A binder for this site on a polymerase nucleotidyl transferase domain-containing protein from Spirochaetota has to handle two kinds of chemistry at once. Phenylalanine, proline and isoleucine offer a greasy surface to cover, but they sit among arginines, lysines and a glutamate, whose charges are costly to bury without a partner.

Target sequence: MDPAVSYFSTLLRKKLSSNLKEVMLFGSRAREDHHEGSDYDFLIILDRKNKDIIKLIREIEIDFLNKYDTVSASIIYDESEWEKRKTFPIGINILREGKKI

Starting nanobody (VHH): QVQLQESGGGLVQAGGSLRLSCAASAAIFSSLNFGWYRQAPGKERAAAAAAIADGSTNAADSVKGRFTISRDNAKNTVYLQMNSLKPEDTAVYYCAADSVYDPDAFYWGQGTQVTVSS

Predicted starting complex, target first:
Amino acid sequence: MDPAVSYFSTLLRKKLSSNLKEVMLFGSRAREDHHEGSDYDFLIILDRKNKDIIKLIREIEIDFLNKYDTVSASIIYDESEWEKRKTFPIGINILREGKKI
Amino acid sequence: QVQLQESGGGLVQAGGSLRLSCAASAAIFSSLNFGWYRQAPGKERAAAAAAIADGSTNAADSVKGRFTISRDNAKNTVYLQMNSLKPEDTAVYYCAADSVYDPDAFYWGQGTQVTVSS
Repeated sequence: MDPAVSYFSTLLRKKLSSNLKEVMLFGSRAREDHHEGSDYDFLIILDRKNKDIIKLIREIEIDFLNKYDTVSASIIYDESEWEKRKTFPIGINILREGKKI
Repeated sequence: QVQLQESGGGLVQAGGSLRLSCAASAAIFSSLNFGWYRQAPGKERAAAAAAIADGSTNAADSVKGRFTISRDNAKNTVYLQMNSLKPEDTAVYYCAADSVYDPDAFYWGQGTQVTVSS
């Protein structure tokens, strides 16, 4: 597994604990058709979503940028939002190409 | 705020081809993800194909190899090329769009009827 992906996943699990239901990598890094400067695209599924949790995730993204000099971009849903989004274009794409991490 | 208008539906014989168009009235067209969905009589609406803003595409297994989705950012239009049509492809076809930038951004067209005769 890409060390950057492993770092992001580990830090998310540590900070979010049981509130983290799923984290997936998608986009060019998941397809392995990226270039060196490509963003990391993550899907984060939470039990509860609120402003404090979102702020915490944004802080993790800043830490990721500082450590790996590469942007991470996260889509953040709670479970009910994800169930709806699964059937829409972005959700279908993530289900086809995404990797659980 | 985003309006989607499908066209190109109609009656076609089995084995034939048809191209659907979805015109979008949106300045943010290039940042949207698009999908074609279909609803056959008595069935739930199901995804047929998707074209993501990053250029990637996918298609459902039932239409893979026969249907191709494409997008033209210059014309703000998404296409569904349907080849080797079967009577089972008879349905109302809907264009839909979403955006990762706005989690509440879901847009549906009004649908276009495709009928494949045997």

Every structure here is a computed model of the complex, and every outcome is a prediction drawn from such models rather than a measurement. Numbering runs sequentially along each chain, without an antibody scheme.

At the start, the binder's CDR3 loop lies against target Ile75, Arg85 and the stretch from Phe88 to Ile90, while CDR2 meets Pro89, Asn93 and Arg96. Each step mutates the binder and compares it with the reference, the best design so far. Mutations carry forward only when the reference changes.

## Step 1: Asn58

Leucine in place of Asn58, in CDR2, leaves predicted binding about the same, so asparagine stays. Asn58 packs against target Arg96 and hydrogen-bonds to it. Leucine gives up that bond but also reaches Ile92 and Asn93, apparently an even trade.

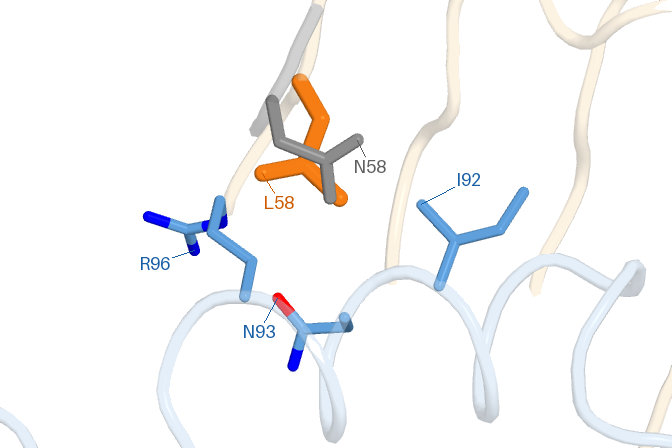
Leucine (orange) in place of Asn58 (gray), with target Ile92, Asn93 and Arg96 in blue. Only one of the repeated predictions is pictured each time, with dashes for its possible hydrogen bonds; some don't hold up in repeat predictions, and the text doesn't count them.

## Step 2: Asp104

Tyrosine in place of Asp104, in CDR3, is predicted to impair binding. The aspartate only grazes target Arg85, and the variant cannot be placed with confidence. A negative charge near that arginine may help even without close contact.

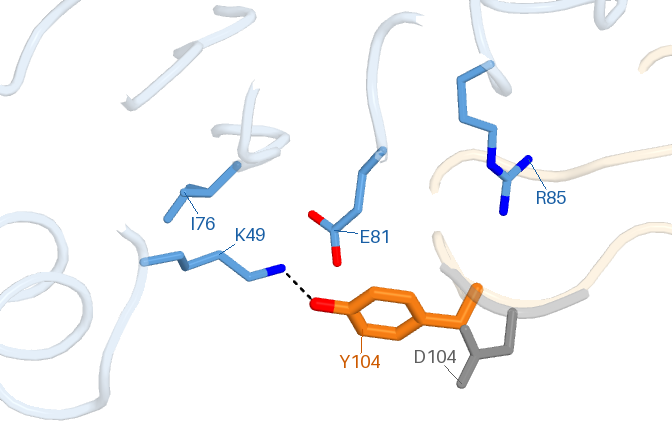
Tyrosine in place of Asp104, with target Lys49, Glu81 and Arg85.

## Step 3: Phe34 and Pro103

With tryptophan in place of Phe34 and arginine in place of Pro103, the modelled interaction gets much weaker. Phe34, in CDR1, hardly meets target Pro89, while the backbone of Pro103 hydrogen-bonds to target Arg85. No reliable pose emerges. Losing proline's stiffness or adding charge near Arg85 could hurt, but so could the bulkier tryptophan.

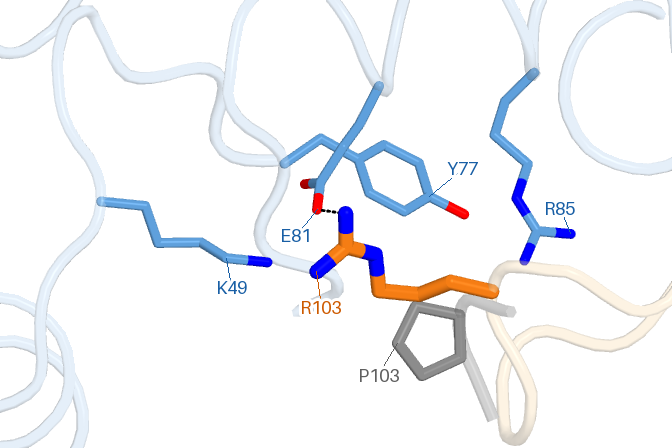
Arginine in place of Pro103, with target Tyr77, Glu81 and Arg85.

## Step 4: Ser56

Arginine in place of Ser56 underperforms in silico. This CDR2 serine sits at the rim, just brushing target Arg31, Asn93 and Glu97. A long cation might pair with Glu97 or be repelled by Arg31, and the variant's pose is too uncertain to tell.

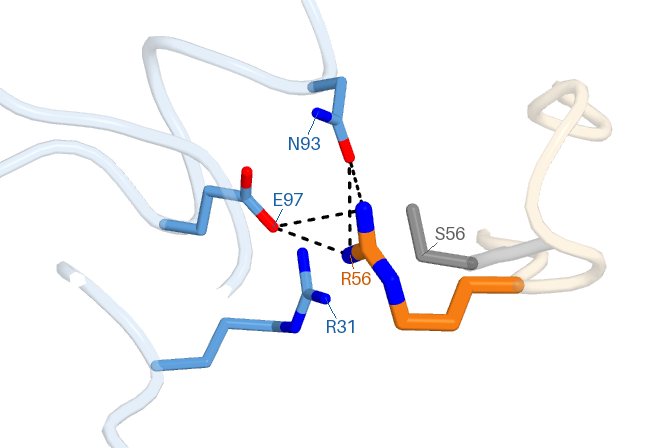
Arginine in place of Ser56, with target Arg31, Asn93 and Glu97.

## Step 5: Asp98 and Phe106

Isoleucine in place of Asp98 and methionine in place of Phe106 are predicted to impair binding severely. In the reference, Asp98 rests on target Phe88, Pro89 and Ile90 and hydrogen-bonds to the Ile90 backbone, while Phe106 covers target Lys84, Arg85 and Phe88. The variant has no dependable pose. Isoleucine's side chain cannot make that hydrogen bond, though either CDR3 mutation could be responsible.

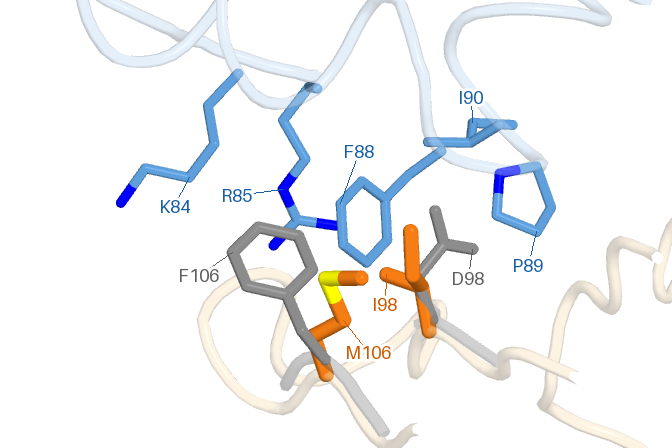
Isoleucine in place of Asp98 and methionine in place of Phe106, laid onto the earlier pose by target Arg85, Phe88 and Ile90.

## Step 6: Asn58

Aspartate in place of Asn58 makes the modelled interaction weaker. An acid looks like a natural partner for target Arg96, to which the asparagine hydrogen-bonds, yet no convincing complex results. One possibility is that a charge is too costly to strip of water beside target Ile92.

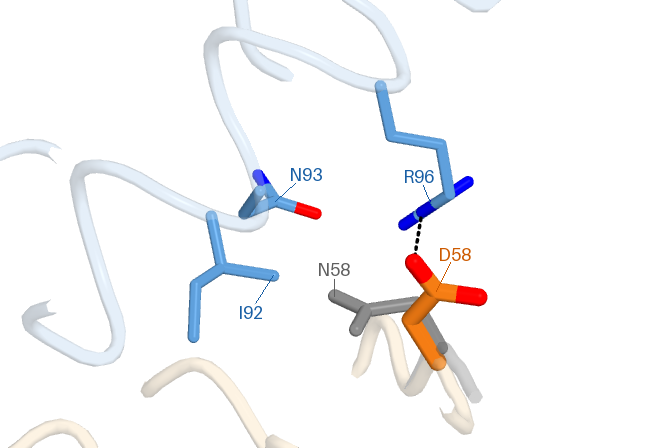
Aspartate in place of Asn58, with target Ile92, Asn93 and Arg96.

## Step 7: Asp98 and Ser99

With glutamate in place of Asp98 and aspartate in place of Ser99, the design far outperforms the reference in silico and replaces it. Glu98 keeps the packing on target Phe88, Pro89 and Ile90 and the bond to the Ile90 backbone. It also forms a salt bridge with target Arg85, plausibly because it is one carbon longer. Asp99 hydrogen-bonds through its backbone to the same arginine, which serine scarcely reached.

Elsewhere, binder Asn33 now meets target Pro89, Tyr101 meets target Ile75, and the Val100 backbone bonds to target Tyr77, although Tyr37 loses its packing on target Ile92. The salt bridge is an attractive explanation, but the two mutations share the credit.

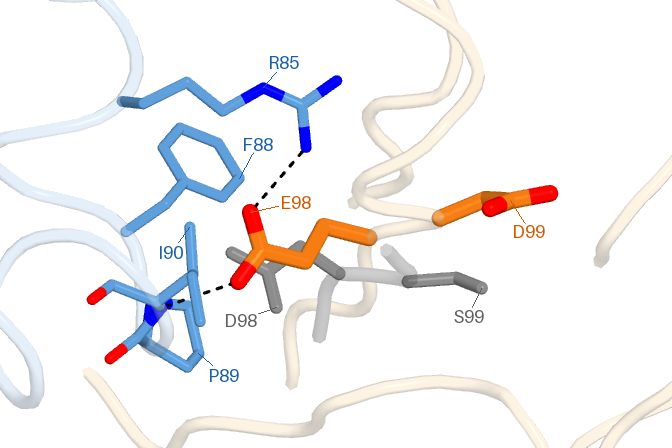
Glutamate in place of Asp98 and aspartate in place of Ser99, with target Arg85, Phe88, Pro89 and Ile90.

## Step 8: Glu98 and Pro103

Asparagine in place of Glu98, together with glycine in place of Pro103, sharply weakens the modelled interaction. Glu98 bridges to target Arg85 and Pro103 leans on target Glu81, but the variant's contacts cannot be trusted. Lost charge and a floppier loop are both plausible causes.

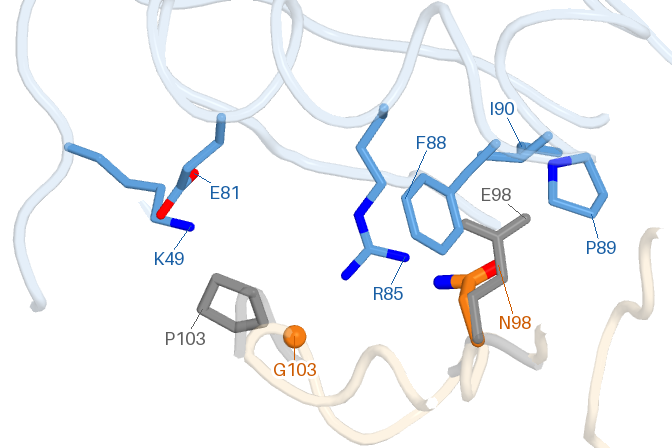
Asparagine in place of Glu98 and glycine in place of Pro103, laid onto the earlier pose by target Glu81, Arg85 and Ile90.

## Step 9: Phe34 and Glu98

A variant with leucine in place of Phe34 and glutamine in place of Glu98 underperforms badly in silico, and its placement is unresolved. Glutamine has glutamate's length but cannot form the salt bridge to target Arg85. That suggests charge matters, although Phe34, marginal to target Pro89, may have a structural role.

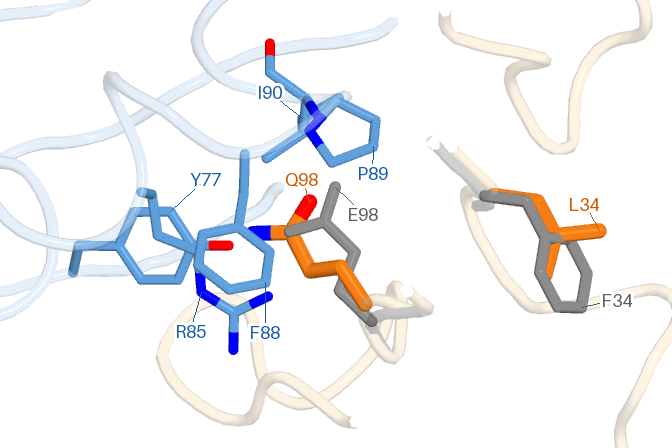
Glutamine in place of Glu98 and leucine in place of Phe34, laid onto the earlier pose by target Arg85, Pro89 and Ile90.

## Step 10: Ile52

Leucine in place of Ile52, in CDR2, is predicted to improve binding and joins the reference. Isoleucine touches target Pro89 and Asn93. Leucine keeps only Asn93, while framework Tyr37 gains packing against target Thr87. These contacts do not clearly explain the gain, though moving the side chain's branch point may help the surfaces settle together.

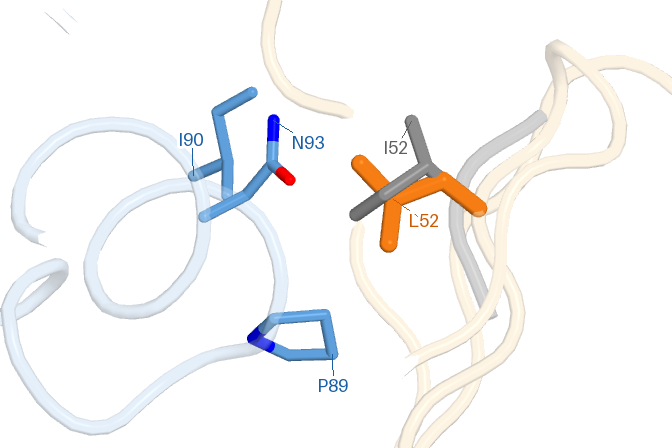
Leucine in place of Ile52, with target Pro89, Ile90 and Asn93.

## Step 11: Asp99 and Val100

Asparagine in place of Asp99 and leucine in place of Val100 leave the modelled interaction far weaker. Asn99 retains the backbone bond to target Arg85. Leu100 still touches target Ile90, but loses valine's contact with Ile75 and its backbone bond to Tyr77, and binder Tyr101 also leaves Ile75. Leucine may be too large here, though the missing charge at 99 could contribute.

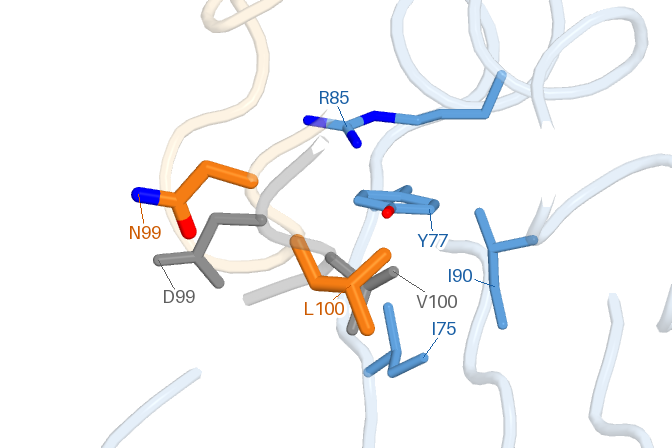
Leucine in place of Val100 and asparagine in place of Asp99, with target Ile75, Tyr77, Arg85 and Ile90.

## Step 12: Gly35 and Val100

Putting asparagine in place of Gly35 and glycine in place of Val100 is predicted to impair binding greatly, and yields no credible pose. Glycine removes the side chain that covers target Ile75 and Ile90. Gly35, in CDR1, only skims target Pro89, but may have little room to grow.

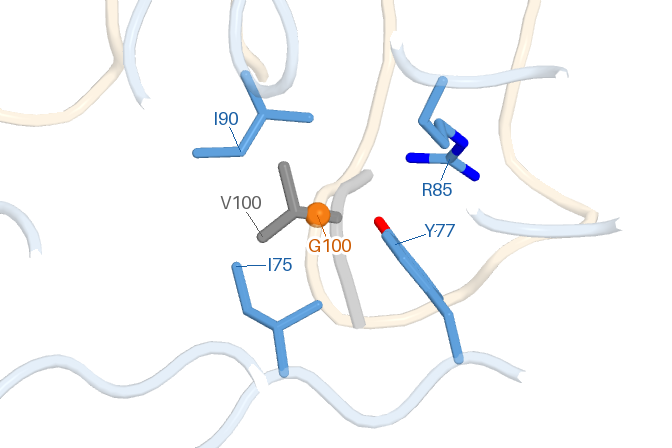
Glycine in place of Val100, laid onto the earlier pose by target Ile75, Tyr77 and Ile90.

## Step 13: Phe34 and Asp54

With alanine in place of Phe34 and threonine in place of Asp54, the design underperforms in silico. Position 34 stays marginal to target Pro89, position 54 loses a faint contact with target Arg31, and binder Leu52 gains packing on Pro89. The contacts explain little, so the cost may lie within the nanobody or in longer-range attraction.

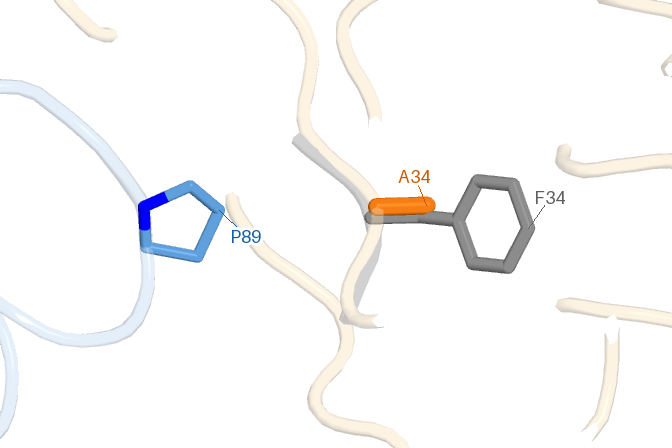
Alanine in place of Phe34, with target Pro89.

## Step 14: Asn58 and Phe106

With leucine in place of both Asn58 and Phe106, the modelled interaction gets stronger, giving a new reference. Asn58 by now only packs against target Arg96, whereas Leu58 spans Ile92, Asn93 and Arg96. Phe106 by now lies only on target Phe88, whereas Leu106 adds Lys84 and Arg85. Binder Leu52 also regains target Pro89.

Leucine may suit both sites because lysine and arginine have long hydrocarbon stems to pack against. Leu58 alone is neutral in step 1, but that is a different background, so the gain cannot be assigned to Leu106.

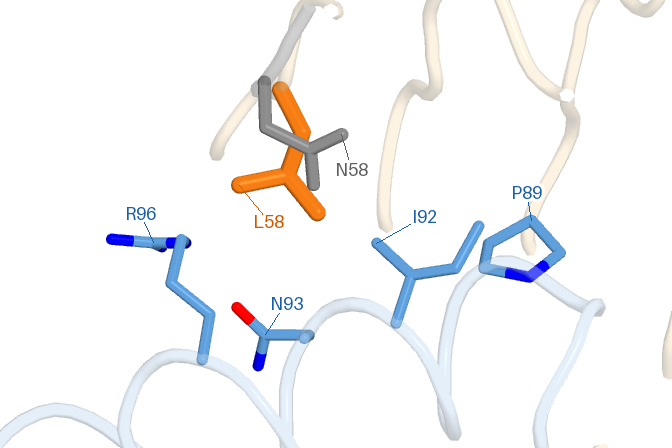
Leucine in place of Asn58, with target Pro89, Ile92, Asn93 and Arg96.

## Step 15: Phe34 and Tyr107

Methionine in place of Phe34 and isoleucine in place of Tyr107 are predicted to impair binding heavily. Methionine, like phenylalanine, hardly reaches target Pro89, and isoleucine loses tyrosine's glancing contact with target Phe88. Such small interface changes do not account for the drop.

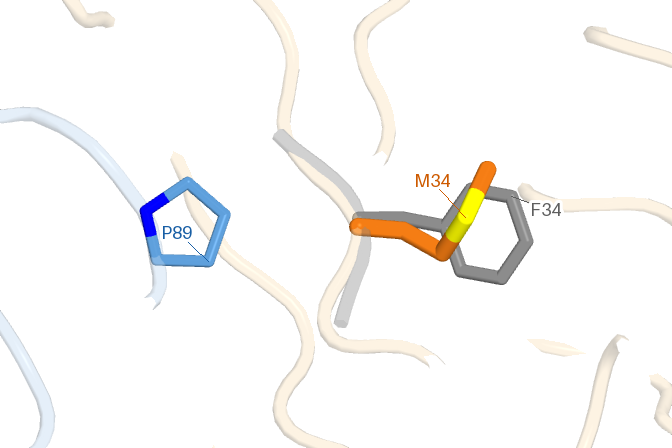
Methionine in place of Phe34 near target Pro89, with the old binder laid onto the new pose.

## Step 16: Glu98 and Leu106

Arginine in place of Glu98, paired with isoleucine in place of Leu106, underperforms by a wide margin in silico. The binder adopts a different pose. Arg98 forms salt bridges with target Asp39 and Asp41, abandoning Arg85 and the Phe88 loop, and Ile106 keeps no stable contact. Repulsion from Arg85 is a plausible cause, though this pair does not isolate it.

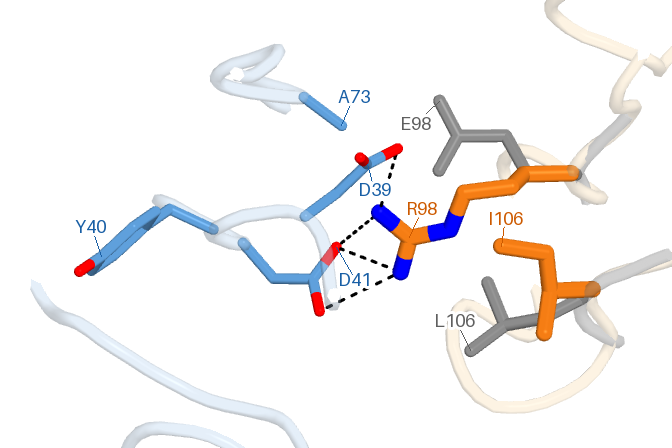
Arginine in place of Glu98 and isoleucine in place of Leu106, with target Asp39, Tyr40 and Asp41 and the old binder laid onto the new pose.

## Step 17: Leu58 and Tyr101

Phenylalanine in place of both Leu58 and Tyr101 makes little difference to predicted binding, and the reference stands. Phe58 keeps target Ile92 and Asn93 while exchanging Arg96 for Pro89. Phe101 still rests on target Ile75, suggesting that tyrosine's hydroxyl is dispensable.

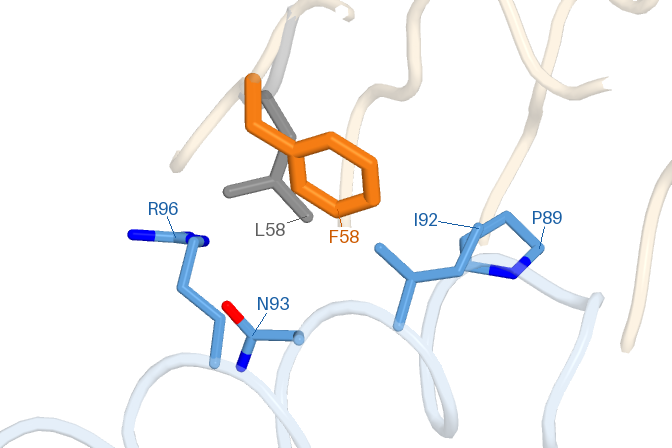
Phenylalanine in place of Leu58, with target Pro89, Ile92, Asn93 and Arg96.

## Step 18: Tyr107

Leucine in place of Tyr107 makes the modelled interaction much weaker, with no trustworthy pose. Since the tyrosine only brushes target Phe88, its ring may instead support the shape of CDR3, which would also fit step 15.

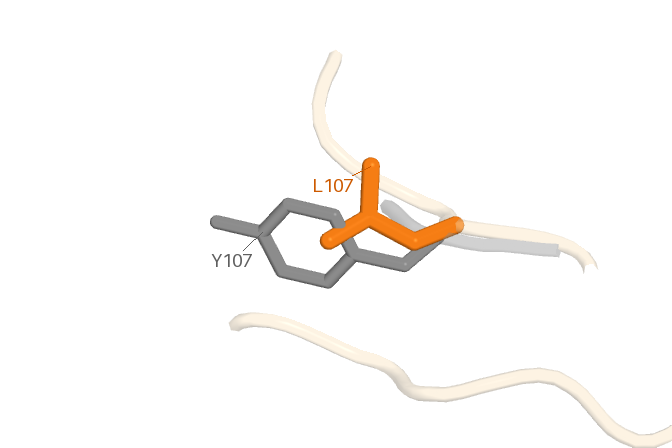
Leucine in place of Tyr107, laid onto the earlier pose, with no target residue close enough to draw.

## What this target wants

The best design is the reference from step 14, carrying Leu52, Leu58, Glu98, Asp99 and Leu106. It far outperforms the starting nanobody in silico, and its interface is modelled with confidence.

Final sequence: QVQLQESGGGLVQAGGSLRLSCAASAAIFSSLNFGWYRQAPGKERAAAAAALADGSTLAADSVKGRFTISRDNAKNTVYLQMNSLKPEDTAVYYCAAEDVYDPDALYWGQGTQVTVSS

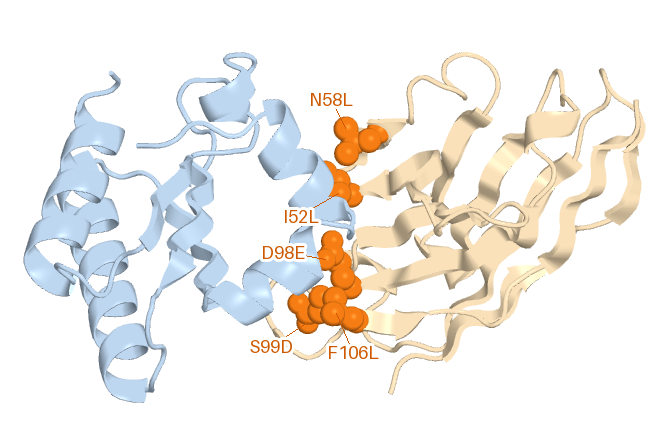
The final complex, with the target pale blue, the binder pale orange and side chains that differ from the start as orange spheres.

The predictions favor a CDR3 built around target Arg85. Glutamate at 98, introduced alongside aspartate at 99, reaches both that arginine and the Ile90 backbone, while the binder's backbone at 99, 102, 103 and 105 also bonds to Arg85. Around this polar centre they favor fitted hydrophobic groups: valine at 100 on target Ile75 and Ile90, an aromatic ring at 101 on Ile75, and Leu106 and framework Trp108 on target Phe88. In CDR2, they favor leucine at 52 over target Pro89 and Asn93, and accept leucine or phenylalanine at 58 against Ile92.

They disfavor aspartate at 58, arginine at 56, tyrosine at 104 and an aliphatic replacement for Tyr107. Every variant that removes the acid at 98 or replaces Phe34, Val100 or Pro103 also fares worse, although each carries a second mutation. Even a residue that hardly meets the target can be costly to change.